# A helical minibinder for a Helicobacter ATP-binding protein

A tyrosine, cradled by the binder's first helix and the loop after it, marked one end of a long, mostly helical site. The target was a Helicobacter ATP-binding protein, possibly just one domain of it, and the binder had 71 residues. No experimental measurements were used, so all structures and binding effects are computational predictions.

Target sequence: MQQEIVVEEPNKITIAYNLEQTISKLKESVDLLEKNEQYNDAYALVCGIKSIVDEFHKDVTLHVSNNSKPPKRKRKSS

Starting binder: SDDDLTEEQKEELLANIKEKIKELLEKIKRVLEKAPGVPESKKKEVYEDVEERMELLYEDVVELLEEEDEN

Predicted complex (target, then binder):
Amino acid sequence: MQQEIVVEEPNKITIAYNLEQTISKLKESVDLLEKNEQYNDAYALVCGIKSIVDEFHKDVTLHVSNNSKPPKRKRKSS
Amino acid sequence: SDDDLTEEQKEELLANIKEKIKELLEKIKRVLEKAPGVPESKKKEVYEDVEERMELLYEDVVELLEEEDEN
């Protein structure tokens, strides 16, 4: 059960920052497990990275798809 | 305003993401090399799968930021 704050639409810049932060956290976790010689746990984390990356890719794809809608913002120009 | 990055900030953000992906992939490769009891074919499969998905994700972020840059 995720508690997510529903905002209108995640900003493209926010998505990029979230990706950078997530990659940094993953790298730190892998590095810590490797440093502790917990290679089985590190391997399990690496396998989980695929799911995490897939989740980000789906979020980005959904954002791009929503922006592809016919009604564009150009009508708001004043 | 806060929604927009300068071109310099955008370039730096993309460069940081690319560098971190590269570093993560190198760490993944090392973990896979040292993982006991994992067949080499599985190591290759996992690495290639993660690498491909990271490349797709990076390309999507580039498109997102480029689209915002020149609309």

That tyrosine was target Y43. Each candidate made its replacements in the running best, initially the starting binder, and was compared with it. Replaced positions always belong to the binder.

## D to E at position 4, I to V at position 28

Loop residue D4 grazed target I13, while I28, in the first helix, rested against target V46 and I49. Predicted binding was essentially unchanged, and the starting binder stayed. E4 found no steady partner, and the shorter valine kept only target V46, suggesting that the reach to I49 was dispensable.

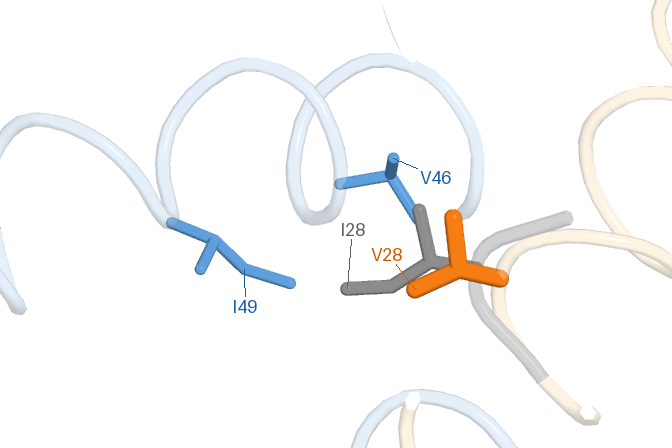
I to V at position 28 beside target V46 and I49, with the old side chain gray, the new one orange and target residues blue. The close-ups each come from a single predicted structure, whose polar contacts are dashed; a bond that most other predictions lack is treated as absent in the text.

## D to G at position 2, I to F at position 17

D2 brushed target I13, and I17, in the first helix, lay against target A16 and E20. The pair was predicted to be neutral and was not kept. Glycine made no lasting contact. The phenylalanine met target L19, E20 and I23, but binder I21, L57 and V61 each lost a contact, perhaps offsetting the ring's extra reach.

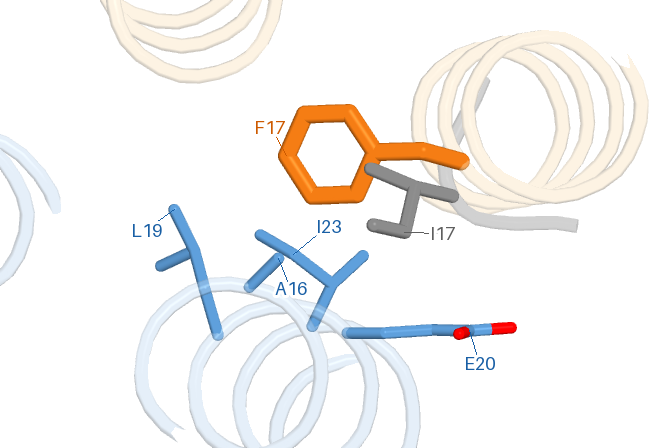
I to F at position 17, with target A16, L19, E20 and I23.

## L to A at position 64, E to S at position 67

In the second helix, L64 nestled among target K12, I15, V60 and V64, and E67 skimmed target K12. The candidate scored level with the running best, which stayed. Alanine retained only target K12, and serine had no steady partner. Binder L65 picked up target K12 and I13, possibly compensating for the lost leucine.

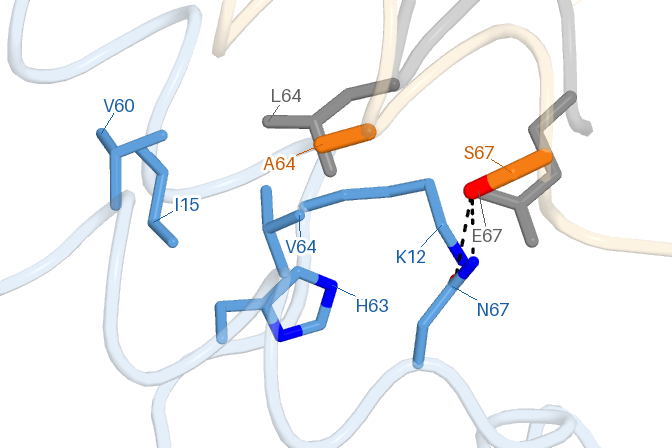
L to A at position 64 and E to S at position 67, with target K12, I15, V60, H63, V64 and N67.

## D to H at position 2, I to V at position 21

D2 lay at the fringe of target I13, and I21, in the first helix, leaned on target I23. Predicted affinity held about steady, so neither replacement was adopted. Histidine made no stable contact and valine only just reached target I23, so that contact apparently contributed little.

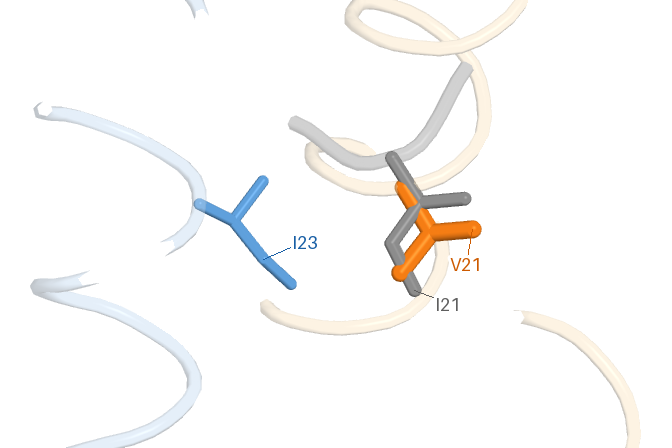
I to V at position 21, with target I23.

## D to E at position 4, D to M at position 60

D4 had only a glancing contact with target I13. D60, in the second helix, hydrogen-bonded to target H57 and touched target V60. By the model, the candidate was about as likely to bind as before, and it was set aside. E4 remained peripheral, while methionine lay against both of the aspartate's partners. Nonpolar contact may have made up for the missing hydrogen bond.

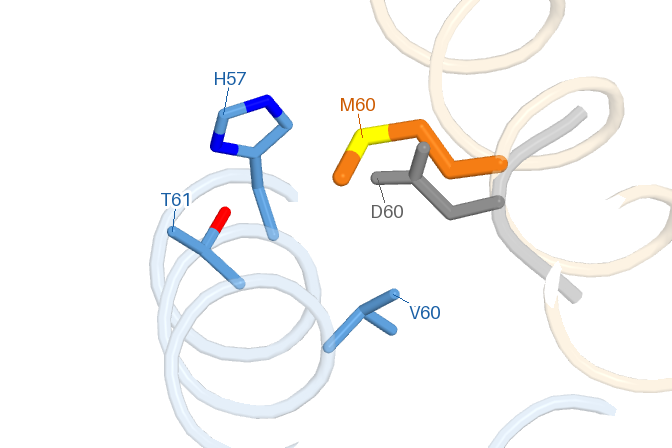
D to M at position 60, with target H57, V60 and T61.

## I to T at position 21, V to I at position 50

I21 touched target I23, while V50, in the second helix, only grazed target V46, I49 and K50. Predicted binding improved, and this became the running best. Threonine made little contact with target I23, but isoleucine settled against the residues that valine had grazed. Its extra carbon plausibly filled a hydrophobic gap, although neither replacement was tested alone.

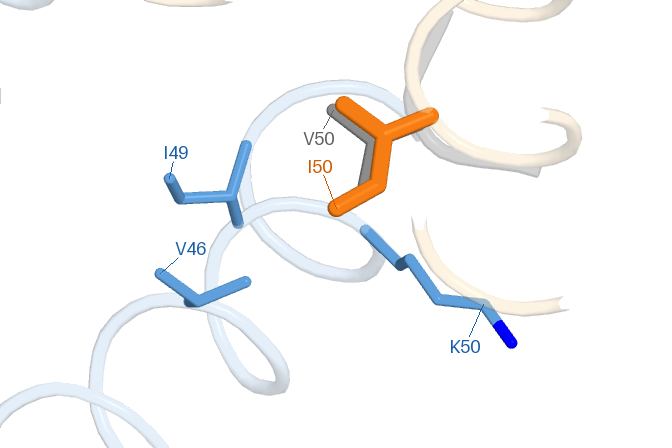
V to I at position 50, with target V46, I49 and K50.

## V to D at position 61, L to K at position 65

In the second helix, V61 sat loosely by target A16, L19 and V60, and L65 lay against target K12 and A16. The candidate was far less likely to bind, by the model, and was discarded. It could not be placed reliably on the target, so its contacts were unknown. Charges are costly to bury on a largely nonpolar patch, and the lysine may also have been repelled by target K12.

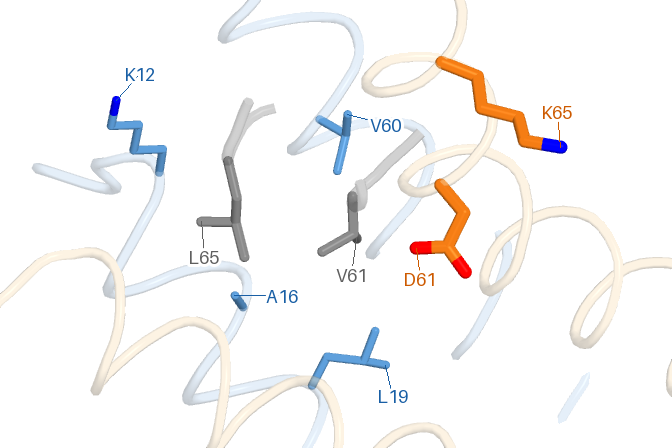
V to D at position 61 and L to K at position 65, laid onto the earlier design's pose, with target K12, A16, L19 and V60.

## D to P at position 2, L to M at position 64

D2 still brushed target I13, and L64 now contacted target K12, I15, V60 and H63. Predicted affinity rose, and both replacements were carried forward. Proline had no steady partner. Methionine exchanged target V60 for V64, while binder L65 gained target I13. A flexible side chain may have fitted this end better, but alanine had been tolerated here, and a contribution from proline could not be excluded.

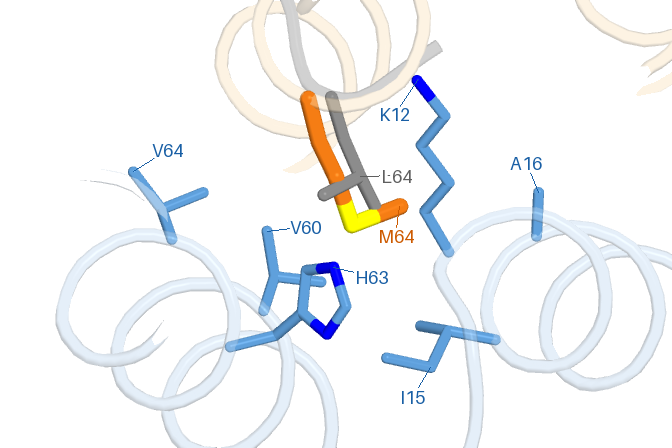
L to M at position 64, with target K12, I15, A16, V60, H63 and V64.

## K to W at position 27, L to Y at position 57

Binder K27, in the first helix, touched target K27 and formed a salt bridge with target D31. L57, in the second, sat among target L19, V53, F56 and H57. The pair was predicted to be strongly deleterious and was dropped. Tryptophan spread over target L26, K27, V30 and V46 without the salt bridge, and tyrosine met target L19, F56 and V60. Binder I17 lost contacts and binder K20 its hydrogen bond to target S24, suggesting that the bulky rings had shifted the helices.

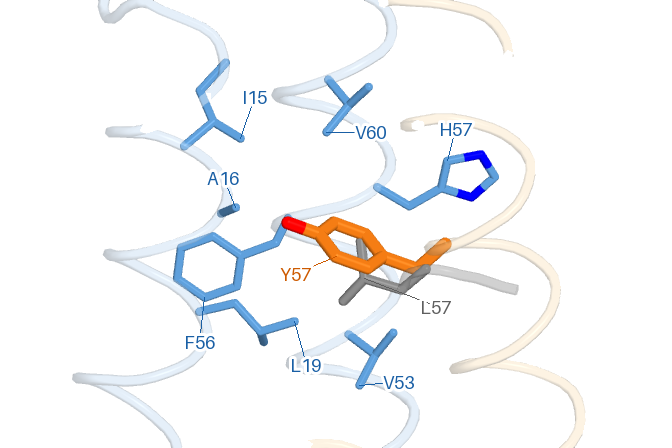
L to Y at position 57, with target I15, A16, L19, V53, F56, H57 and V60.

## L to F at position 13, L to I at position 65

L13, in the first helix, rested on target A16, and L65 spanned target K12, I13 and A16. This candidate scored below the running best and was not kept. Phenylalanine gained no new partner. Isoleucine retained only target K12, adding a backbone hydrogen bond to it. Branching near the backbone may have covered this patch less well, though the phenylalanine could also have been responsible.

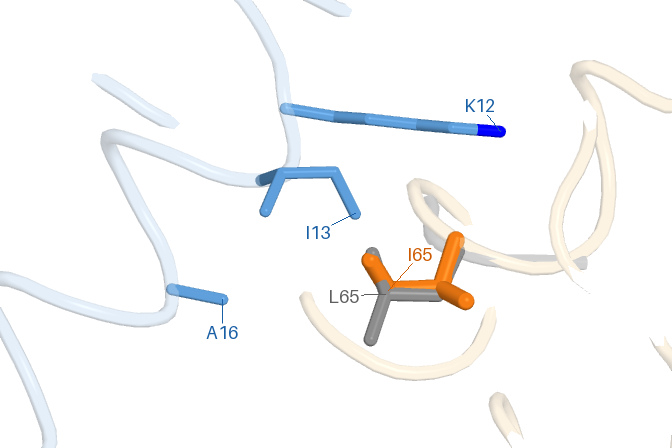
L to I at position 65, with target K12, I13 and A16.

## V to A at position 31, V to T at position 61

V31, late in the first helix, pressed against target E34, A42 and V46, while V61 lightly touched target A16, L19 and V60. The model made this candidate more likely to bind, and it became the running best. Alanine only skimmed its neighbors, and threonine, an uncharged residue of valine's size, settled on target L19. Binder P36 gained target Y39 and N40, and binder K42 reached target Y43. The smaller residue at 31 may have let this end seat differently, but the two effects were not separated.

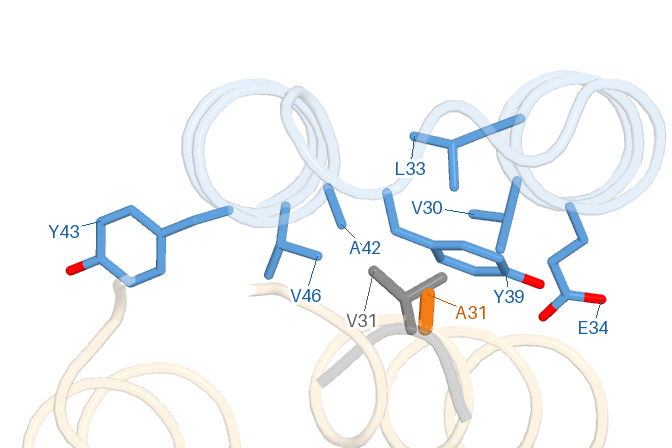
V to A at position 31, with target V30, L33, E34, Y39, A42, Y43 and V46.

## L to D at position 24, P to Y at position 36

L24, midway along the first helix, lay against target I23, L26 and K27. Loop residue P36 rested on target Y39 and N40. Predicted affinity fell sharply, and the running best stayed. Aspartate formed a salt bridge with target K27 but lost target L26. Tyrosine kept target Y39 and made a backbone hydrogen bond to target N40. The new bonds probably could not repay placing a charge on a hydrophobic patch, and losing proline may have loosened the loop.

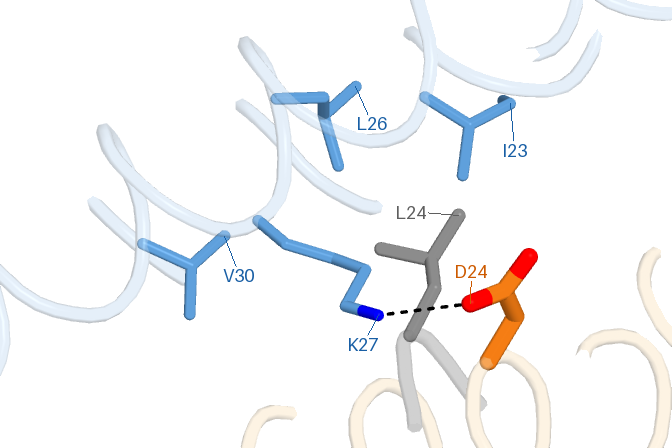
L to D at position 24, with target I23, L26, K27 and V30.

## K to F at position 20, L to A at position 57

K20, in the first helix, made a salt bridge with target E20 and a hydrogen bond to target S24. L57 contacted target L19, F56, H57 and V60. Predicted binding was reduced, so the pair was left behind. Phenylalanine lay against target E20 and I23 without either polar bond, and alanine reached only target H57. Either the lost bonds or the vacated hydrophobic space could explain the decline.

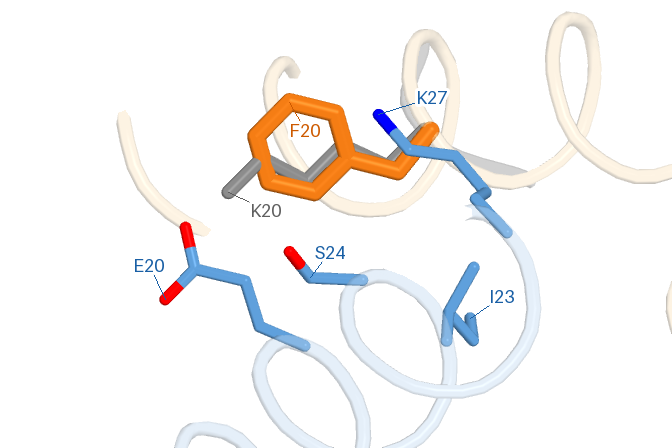
K to F at position 20, with target E20, I23, S24 and K27.

## I to V at position 17, V to I at position 46

I17 touched target A16, L19 and E20, and binder V46, in the second helix, met target Y43 and V46. These replacements were predicted to be neutral and were not retained. Valine gave up target A16 while isoleucine added target K50, modest changes that both positions seemed able to absorb.

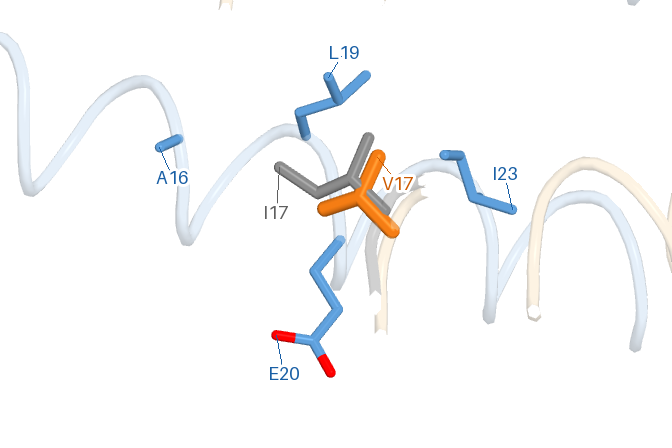
I to V at position 17, with target A16, L19, E20 and I23.

## I to M at position 17, A to R at position 31

I17 again lay against target A16, L19 and E20, while A31 skimmed target V30, L33, E34, Y39 and A42. The candidate scored far below the running best and was discarded. Methionine kept target L19 and E20, and arginine touched target V30 and formed a salt bridge with target E34. Since valine and phenylalanine had been tolerated at 17, crowding by arginine was the likelier cause, though it was not isolated.

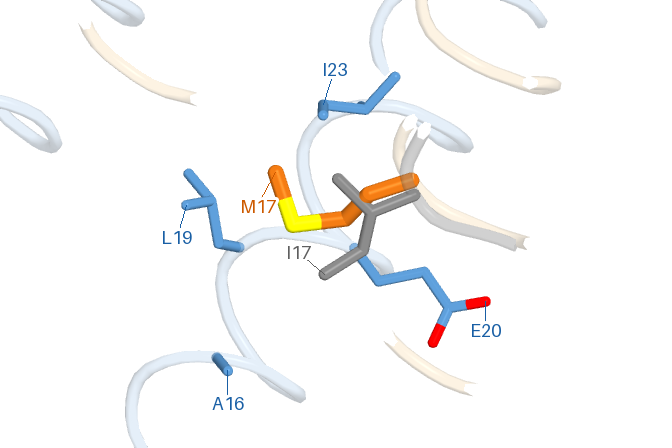
I to M at position 17, with target A16, L19, E20 and I23.

## E to D at position 23, L to R at position 56

E23, in the first helix, lay along target K27 and formed a salt bridge with it. L56, in the second, grazed target H57. Predicted affinity fell, leaving the running best in place. The shorter aspartate kept the bridge but lost the close packing, and arginine remained peripheral. Binder K42 and V46 both lost target Y43, which may have mattered, although the local contacts did not explain that shift.

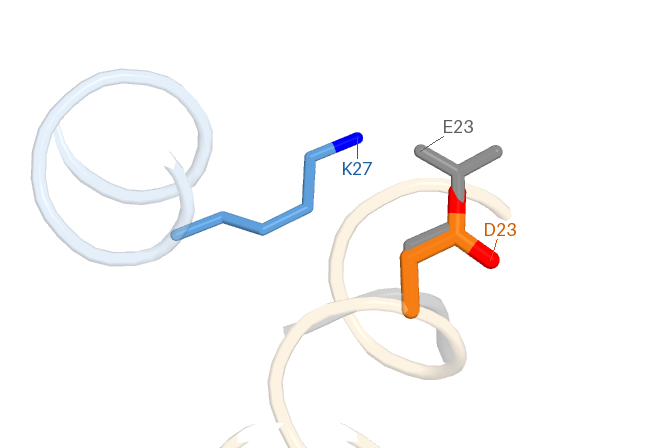
E to D at position 23, with target K27.

## The final design and what the target wanted

The best design overall combined I to T at position 21, V to I at position 50, D to P at position 2, L to M at position 64, V to A at position 31 and V to T at position 61. It scored far above the starting binder, with a confidently predicted interface.

Final binder: SPDDLTEEQKEELLANIKEKTKELLEKIKRALEKAPGVPESKKKEVYEDIEERMELLYEDTVEMLEEEDEN

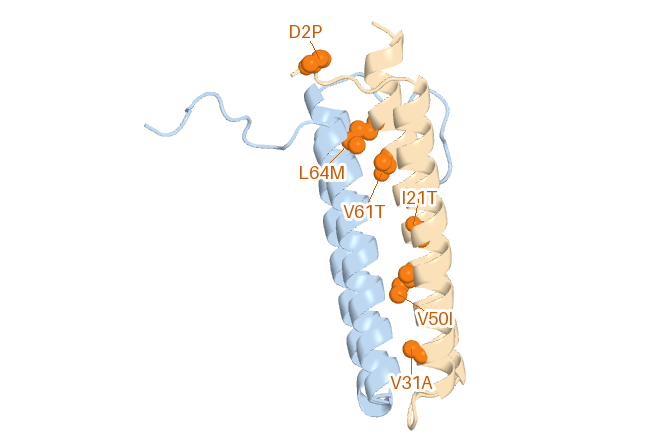
The final complex, with the target pale blue, the binder pale orange and side chains that differ from the start as orange spheres.

The predictions favored a hydrophobic core of medium-sized side chains, though paired replacements left individual effects uncertain. Binder L24 covered target I23 and L26, I50 met target V46 and K50, and L57 lay among target L19, F56 and V60. At one end, M64 and L65 covered the patch around target K12, with uncharged T61 against target L19. At the other, a small residue at 31 accompanied contacts from binder L32, P36, V38, K42 and V46 around target Y39 and Y43.

Along the edge, the favored design kept complementary charges, with binder K20, E23 and K27 facing target E20, K27 and D31, respectively. Positions 2, 4, 17, 21 and 60 tolerated some variation. The predictions argued against charges at 24, 31, 61 or 65, large aromatics at 27 or 57, and shrinking L57 to alanine. A new salt bridge did not rescue candidates that put a charge where a nonpolar side chain had fitted.